The target is a bacterial Cupin 2 conserved barrel domain-containing protein.

Target sequence: MKYTRVYADADGESHFEDVELELTPTDFAPPAPPLNLSPLTSASRFGFVSASPGWYGDWHPTPCRQIFFYLSGETEGEVSDGEVRRFGPGSVTLLEDTTGKGHRSRVVGDADVLLAVVQLED

Starting binder: NMSEEERRRLIEELKILYRVVSTFIRRNPKKVAERLAELGGRLDFEELQRLLEIAKEKGIENMSESERLELQRLAREFMRNIMVTF

Every structure and binding outcome here comes from computation, and none from measurement.

## Variant 1

Q: What does E12Y+R76L do to the starting binder, our first baseline?

A: Predicted affinity falls. Binder Glu12 in helix 1 grazes target Lys101, and binder Arg76 in helix 4 rests against target Thr99. Both lose their charge, but the variant has no reliable modelled placement, so its new contacts are unknown.

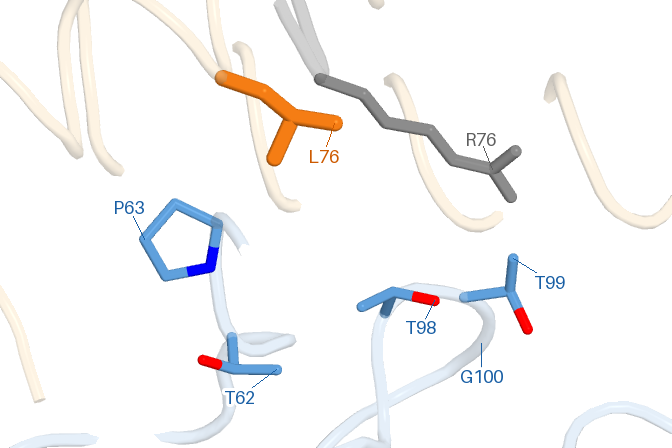
R76L near target Thr98, Thr99 and Gly100, with the old side chain gray, the new one orange and target residues blue. Each close-up shows one of several predicted models, with close polar atoms joined by dashes; the discussion ignores those that don't recur across predictions.

## Variant 2

Q: What if E13K+M79R adds positive charge?

A: The variant is predicted to bind more weakly, and its placement is uncertain. Binder Glu13 lies against target Gly100, while binder Met79 in helix 4 covers target Pro61 and Pro63. Those nonpolar rings may suit methionine better than a charged arginine.

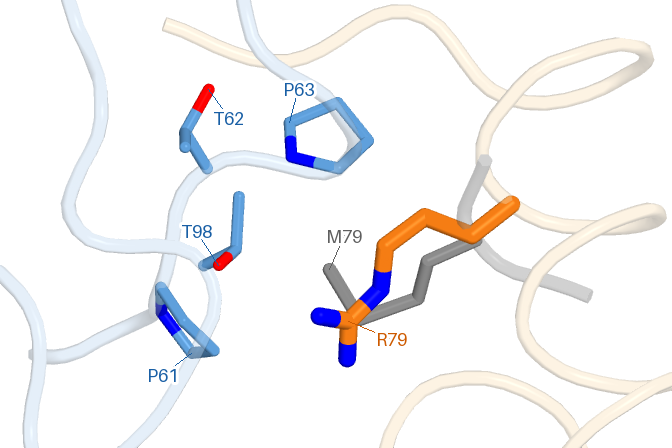
M79R beside target Pro61, Thr62 and Pro63.

## Variant 3

Q: How does N81D+V84H fare, near the binder's C-terminus?

A: The predicted effect is negative. Binder Asn81 skims target Arg45, and Val84 in the binder's tail skims target Gln66 and Gln119. Aspartate could in principle pair with the arginine, but no dependable complex emerges to show it.

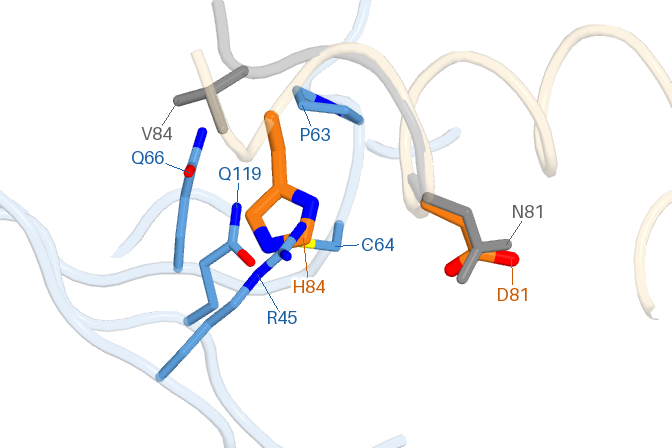
N81D+V84H overlaid on the baseline pose, near target Arg45, Gln66 and Gln119.

## Variant 4

Q: And the neutral, polar swaps M79Q+N81S?

A: They are computed to be unfavorable, with no clear docking position. Serine shortens the binder side chain near target Arg45, and glutamine replaces the methionine on the target's prolines. As in variant 2, polarity at binder position 79 may be the cost, though neither variant isolates it.

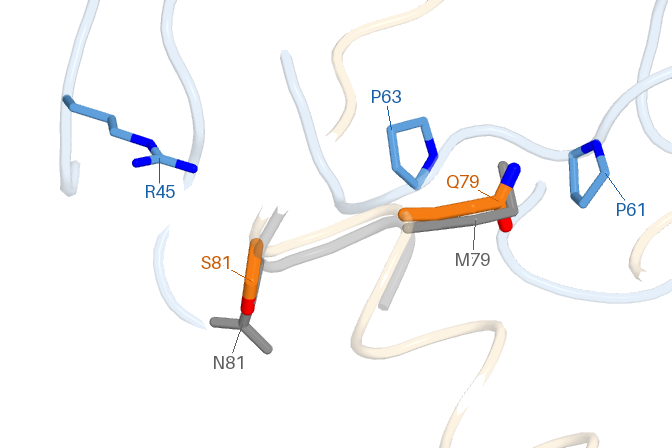
M79Q+N81S with target Arg45, Pro61 and Pro63.

## Variant 5

Q: What follows from L14A+R80K?

A: Predicted affinity rises, and this becomes the baseline. Binder position 14 has no steady target contact before or after. Binder Arg80 leans on target Cys64 and forms a salt bridge with Asp122, whereas its lysine replacement only brushes target Arg45 and Pro63.

The binder also shifts: its Val84 settles on target Pro63, its Thr85 loses a backbone hydrogen bond to target Gln66, and its Phe86 leaves target Trp55 and Phe68. These contacts do not readily explain the gain.

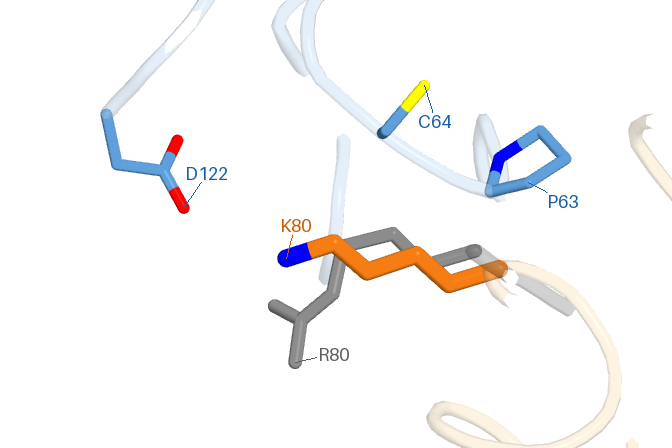
R80K beside target Pro63, Cys64 and Asp122.

## Variant 6

Q: What happens when E12Y+V20I enlarges two side chains on helix 1?

A: The variant is inferior by the score. Light touches become closer packing, binder Tyr12 against target Lys101 and binder Ile20 against target His60. Binder Arg76 also gains a hydrogen bond to the backbone of target Thr98. The loss is unexplained, a reminder that added contacts need not improve a prediction.

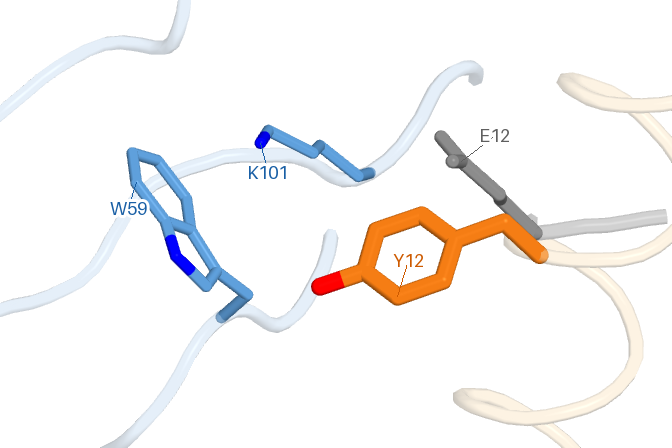
E12Y next to target Trp59 and Lys101.

## Variant 7

Q: Where does I16A+R19H+F86T lead?

A: Predicted affinity falls sharply, and no trustworthy complex is found. In the baseline, binder Ile16 sits against target Trp59 and Lys101. Binder Arg19 forms a salt bridge with target Asp58 and a hydrogen bond to the Trp59 backbone, while binder Phe86 meets target Val49 and Val117. Shrinking all three plausibly sacrifices both nonpolar packing and charge pairing.

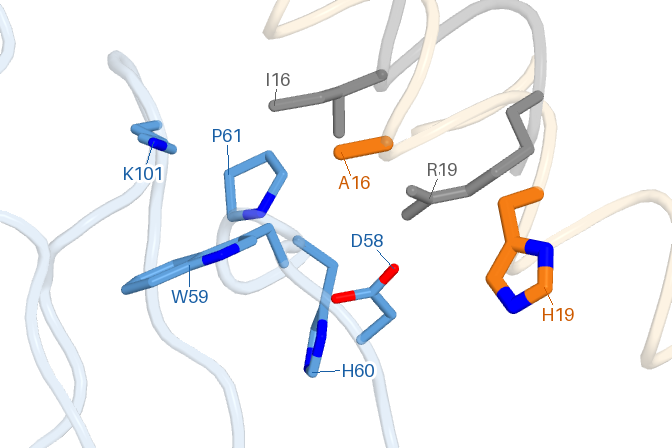
I16A+R19H facing target Asp58, Trp59 and Lys101.

## Variant 8

Q: Suppose three arginines become rings, in R9Y+R19H+R76H?

A: The predicted effect is strongly negative, leaving the placement unresolved. Binder Arg9 in helix 1 hydrogen-bonds to the backbone of target Asp11, binder Arg19 pairs with target Asp58, and binder Arg76 grazes the target loop around Thr99. Tyrosine and histidine probably cannot reproduce arginine's flexible reach and charge.

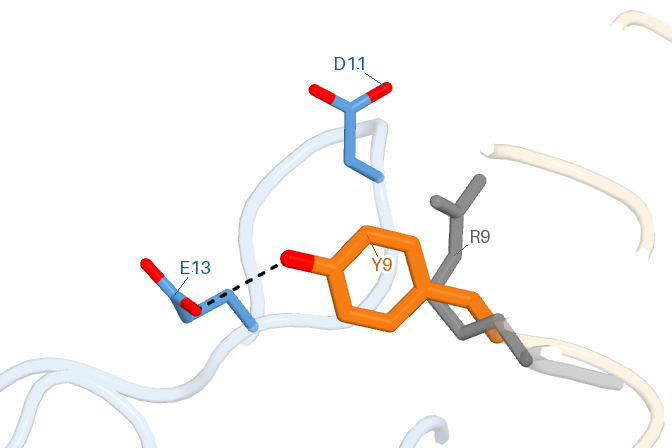
R9Y near target Asp11 and Glu13.

## Variant 9

Q: How does E13N+F86I compare with the baseline?

A: It is predicted to bind more weakly. Binder Asn13 lies against target Gly100 just as glutamate does. Binder residue 86, however, trades target Val49 and Val117 for Gly47. Glycine offers little nonpolar surface, which may matter, as may the charge lost at binder position 13.

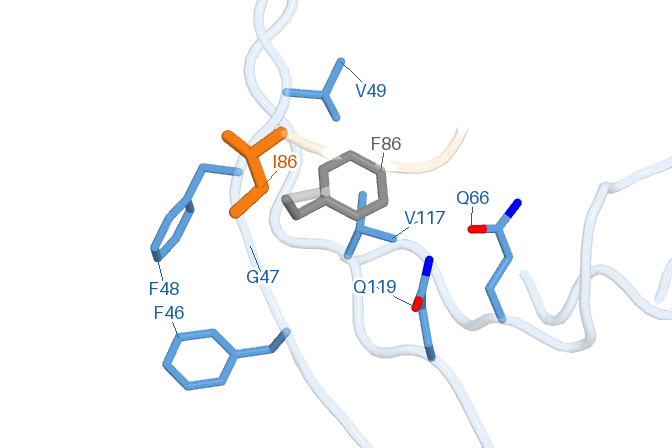
F86I among target Gly47, Val49 and Val117.

## Variant 10

Q: What about R19Q+R76A+F86L?

A: This is computed to be highly unfavorable, with no credible docked arrangement. Glutamine cannot keep the salt bridge to target Asp58, alanine has little reach toward target Thr99, and leucine replaces the ring on target Val49 and Val117. Any of these could contribute.

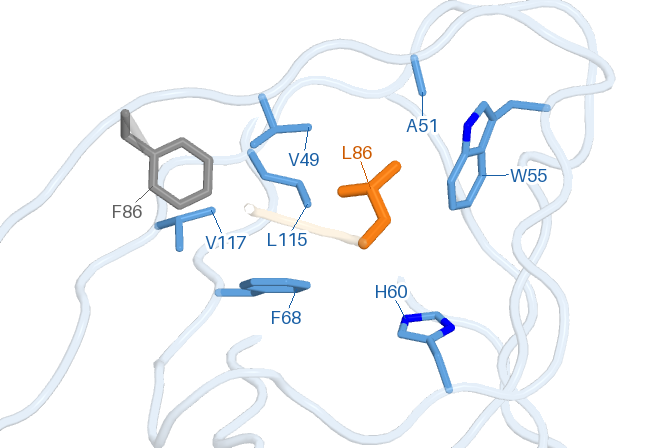
F86L overlaid on the baseline pose, near target Val49, Phe68 and Val117.

## Variant 11

Q: What does V20P+R76K bring?

A: Predicted affinity drops steeply, and the new contacts cannot be assigned. Binder Val20 only skims target Trp59 and His60, but proline lacks a backbone amide hydrogen and may distort helix 1. Lysine keeps the charge near target Thr99, although its share of the loss is unknown.

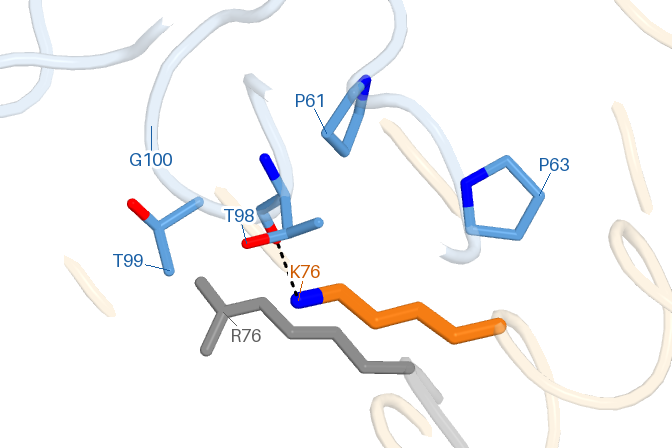
R76K beside target Thr98, Thr99 and Gly100.

## Variant 12

Q: How does helix 1 respond to I16M+R19T?

A: The variant is far inferior by the score and cannot be placed reliably. Methionine is more flexible than the branched isoleucine lying on target Trp59 and Lys101. Threonine is short and neutral, so the salt bridge to target Asp58 is forfeited, a plausible cost shared by every swap of binder Arg19 so far.

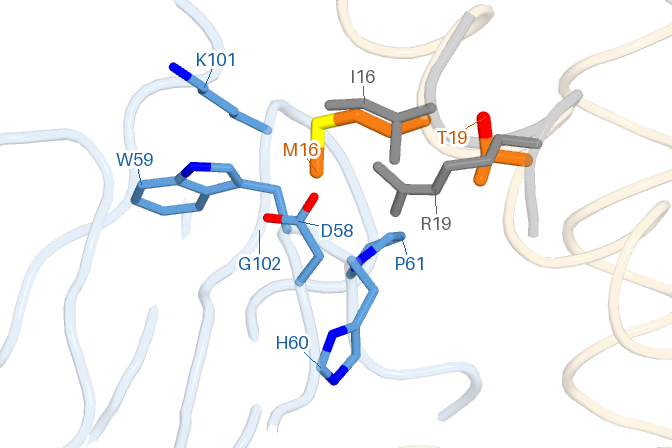
I16M+R19T with target Asp58, Trp59 and Lys101.

## Variant 13

Q: What comes of the chemically conservative I16L+F86Y?

A: It is predicted to bind much more weakly. Leucine moves a branch point beside target Trp59, and tyrosine adds a hydroxyl to the ring that meets target Val49 and Val117. Poor shape matching or a buried polar group could be responsible, but there is no reliable complex to check.

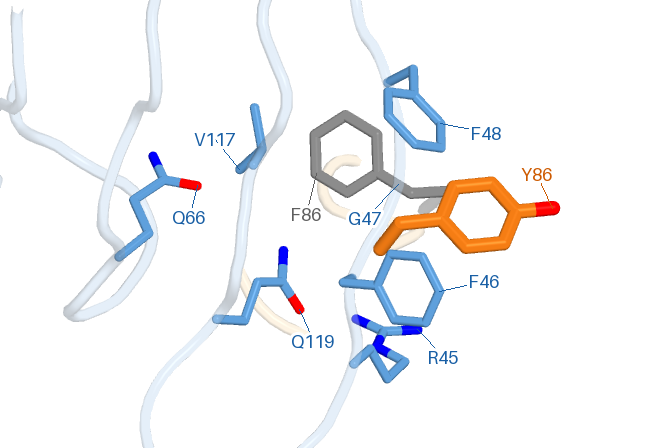
F86Y overlaid on the baseline pose, near target Gly47, Gln66 and Val117.

## Variant 14

Q: What is the result of I60V+F86I?

A: The predicted effect is positive, and both swaps join the baseline. Binder position 60, in a loop, has no steady target contact either way. Binder residue 86 moves from target Val49 and Val117 to Trp55, Phe68 and Leu115, and its backbone hydrogen-bonds to target His60, His103 and Ser105. Binder Thr85 takes over from Val84 against target Pro63.

The smaller isoleucine may let side chain and backbone fit this pocket together. Yet F86I sits differently in variant 9, which loses, so the accompanying swap appears to matter.

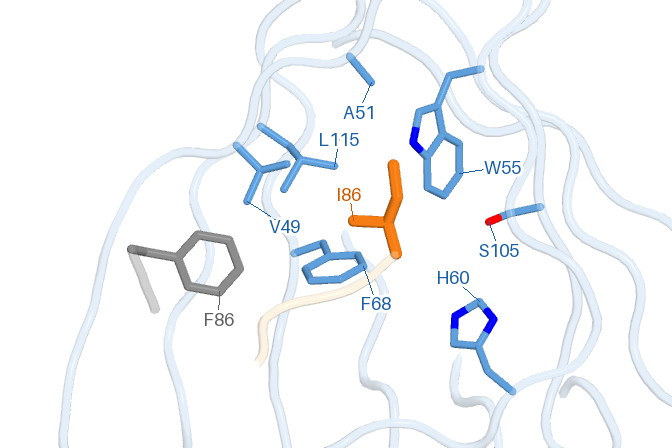
F86I among target Trp55, His60, Phe68 and Ser105, with the old binder overlaid on the new pose.

## Variant 15

Q: What if V84I+T85V makes the tail more hydrophobic?

A: Predicted affinity falls a long way. Binder residue 84 loses its faint contact with target Val49 and Gln119. Binder Val85 keeps threonine's packing against target His60 and Pro63 and its backbone bond to Gln66.

Elsewhere, binder Lys80 gains a backbone hydrogen bond to target Arg45, but binder Ile16, Met79 and Ile86 lose contacts with target Trp59, Pro61 and Ser105, respectively. Small tail changes seem to disturb the wider interface.

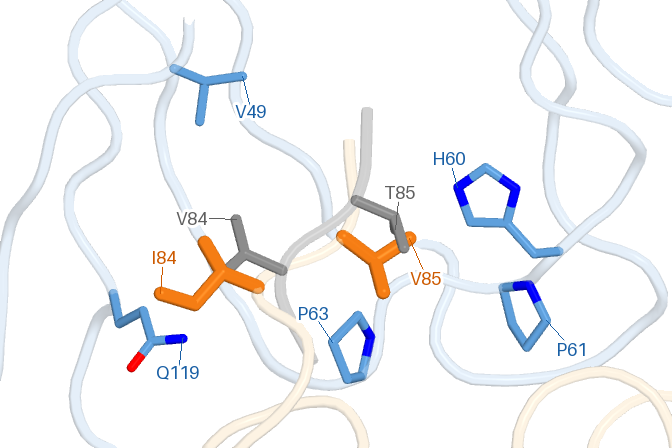
V84I+T85V near target Val49, His60, Pro63 and Gln119.

## Variant 16

Q: How does R35L+M83H turn out?

A: It is computed to be very unfavorable. Binder Arg35 in helix 2 sits near target Arg45, so leucine should relieve a repulsion, while binder Met83 in the tail only brushes target Pro63. With the variant's placement uncertain, the contacts offer no explanation.

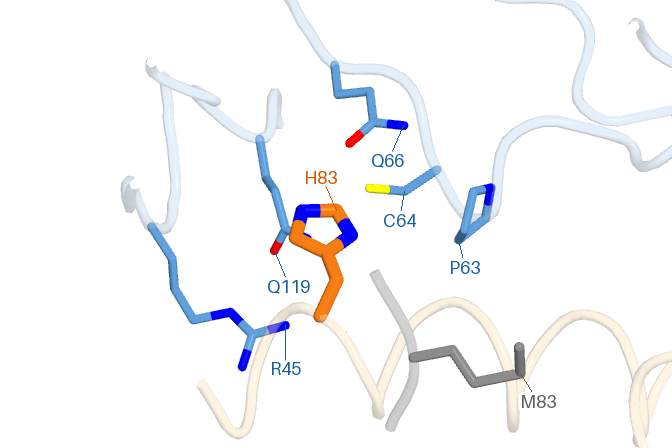
M83H overlaid on the baseline pose, near target Arg45, Pro63 and Cys64.

## Variant 17

Q: What should we expect from V20L+R76P+K80L?

A: The predicted effect is strongly negative, and no convincing complex forms in the model. In this baseline, binder Lys80 has a salt bridge to target Asp122, which leucine cannot make. Proline may bend helix 4 near target Thr99, and binder Leu20 adds bulk near target Trp59 and His60. Their effects cannot be separated.

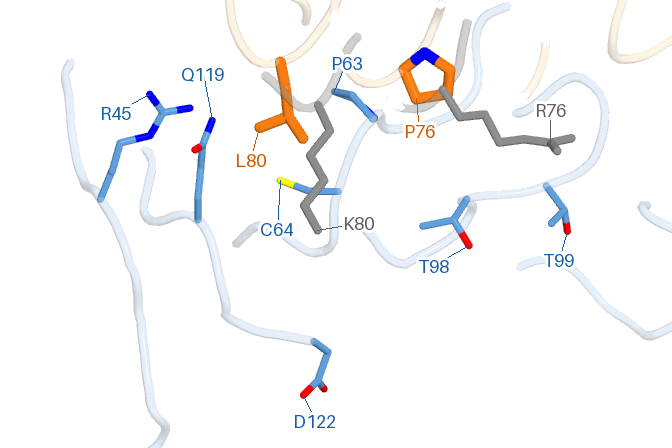
R76P+K80L with target Thr98, Thr99 and Asp122.

## Variant 18

Q: What difference does K31A+Q72R+I82F make?

A: The variant is predicted to bind much more tightly and becomes the baseline. Binder position 31 in helix 2 and positions 72 and 82 in helix 4 have no steady target contact before or after. Binder Arg76 gains packing against target Thr99, which hardly explains so large a change. The swaps might act through the binder's own fold.

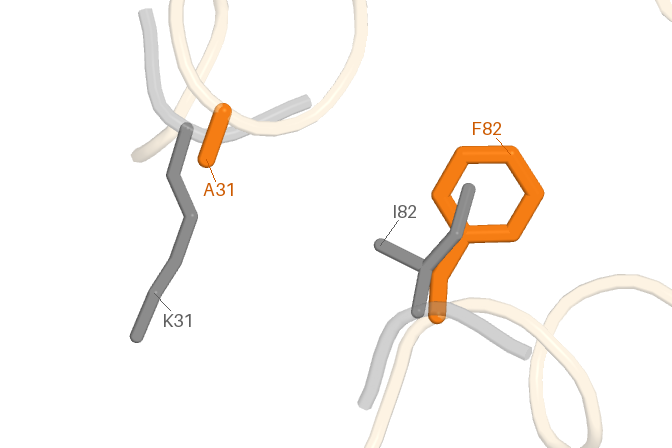
K31A+I82F, with no target residue close enough to draw.

## What the predictions favor

Variant 18 is the best design overall and far superior to the start by the score. It carries L14A+K31A+I60V+Q72R+R80K+I82F+F86I.

Final binder: NMSEEERRRLIEEAKILYRVVSTFIRRNPKAVAERLAELGGRLDFEELQRLLEIAKEKGVENMSESERLELRRLAREFMKNFMVTI

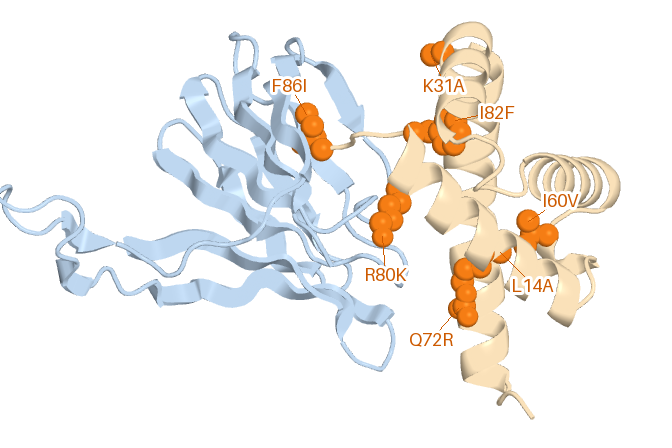
The final complex, with the target pale blue, the binder pale orange and side chains that differ from the start as orange spheres.

In this confidently modelled interface, the predictions favor a tail ending in a nonpolar residue. Binder Ile86 nestles against target Trp55 and Phe68, with backbone hydrogen bonds to target His60, His103 and Ser105. The small, polar binder Thr85 bonds to target His60 and, through its backbone, to target Gln66.

On helix 1, they favor nonpolar side chains flanked by charged ones. Binder Ile16 covers target Trp59 and Lys101, and binder Leu17 meets target Pro61. Around them, binder Arg9, Glu12, Glu13 and Arg19 engage target Asp11, Lys101, Gly100 and the Asp58–Trp59 segment, respectively. On helix 4, binder Met79 covers target Pro61 and Pro63, binder Arg76 rests on target Thr99, and binder Lys80 pairs with target Asp122.

Because swaps always come in groups, advice on single positions is an inference. Positions without target contact are worth exploring, since every predicted gain includes one. The predictions discourage replacing binder Ile16, Arg19 or Arg76, making position 79 polar, giving position 86 a hydroxyl, making positions 84 and 85 more hydrophobic together, and putting proline into the contacting helices.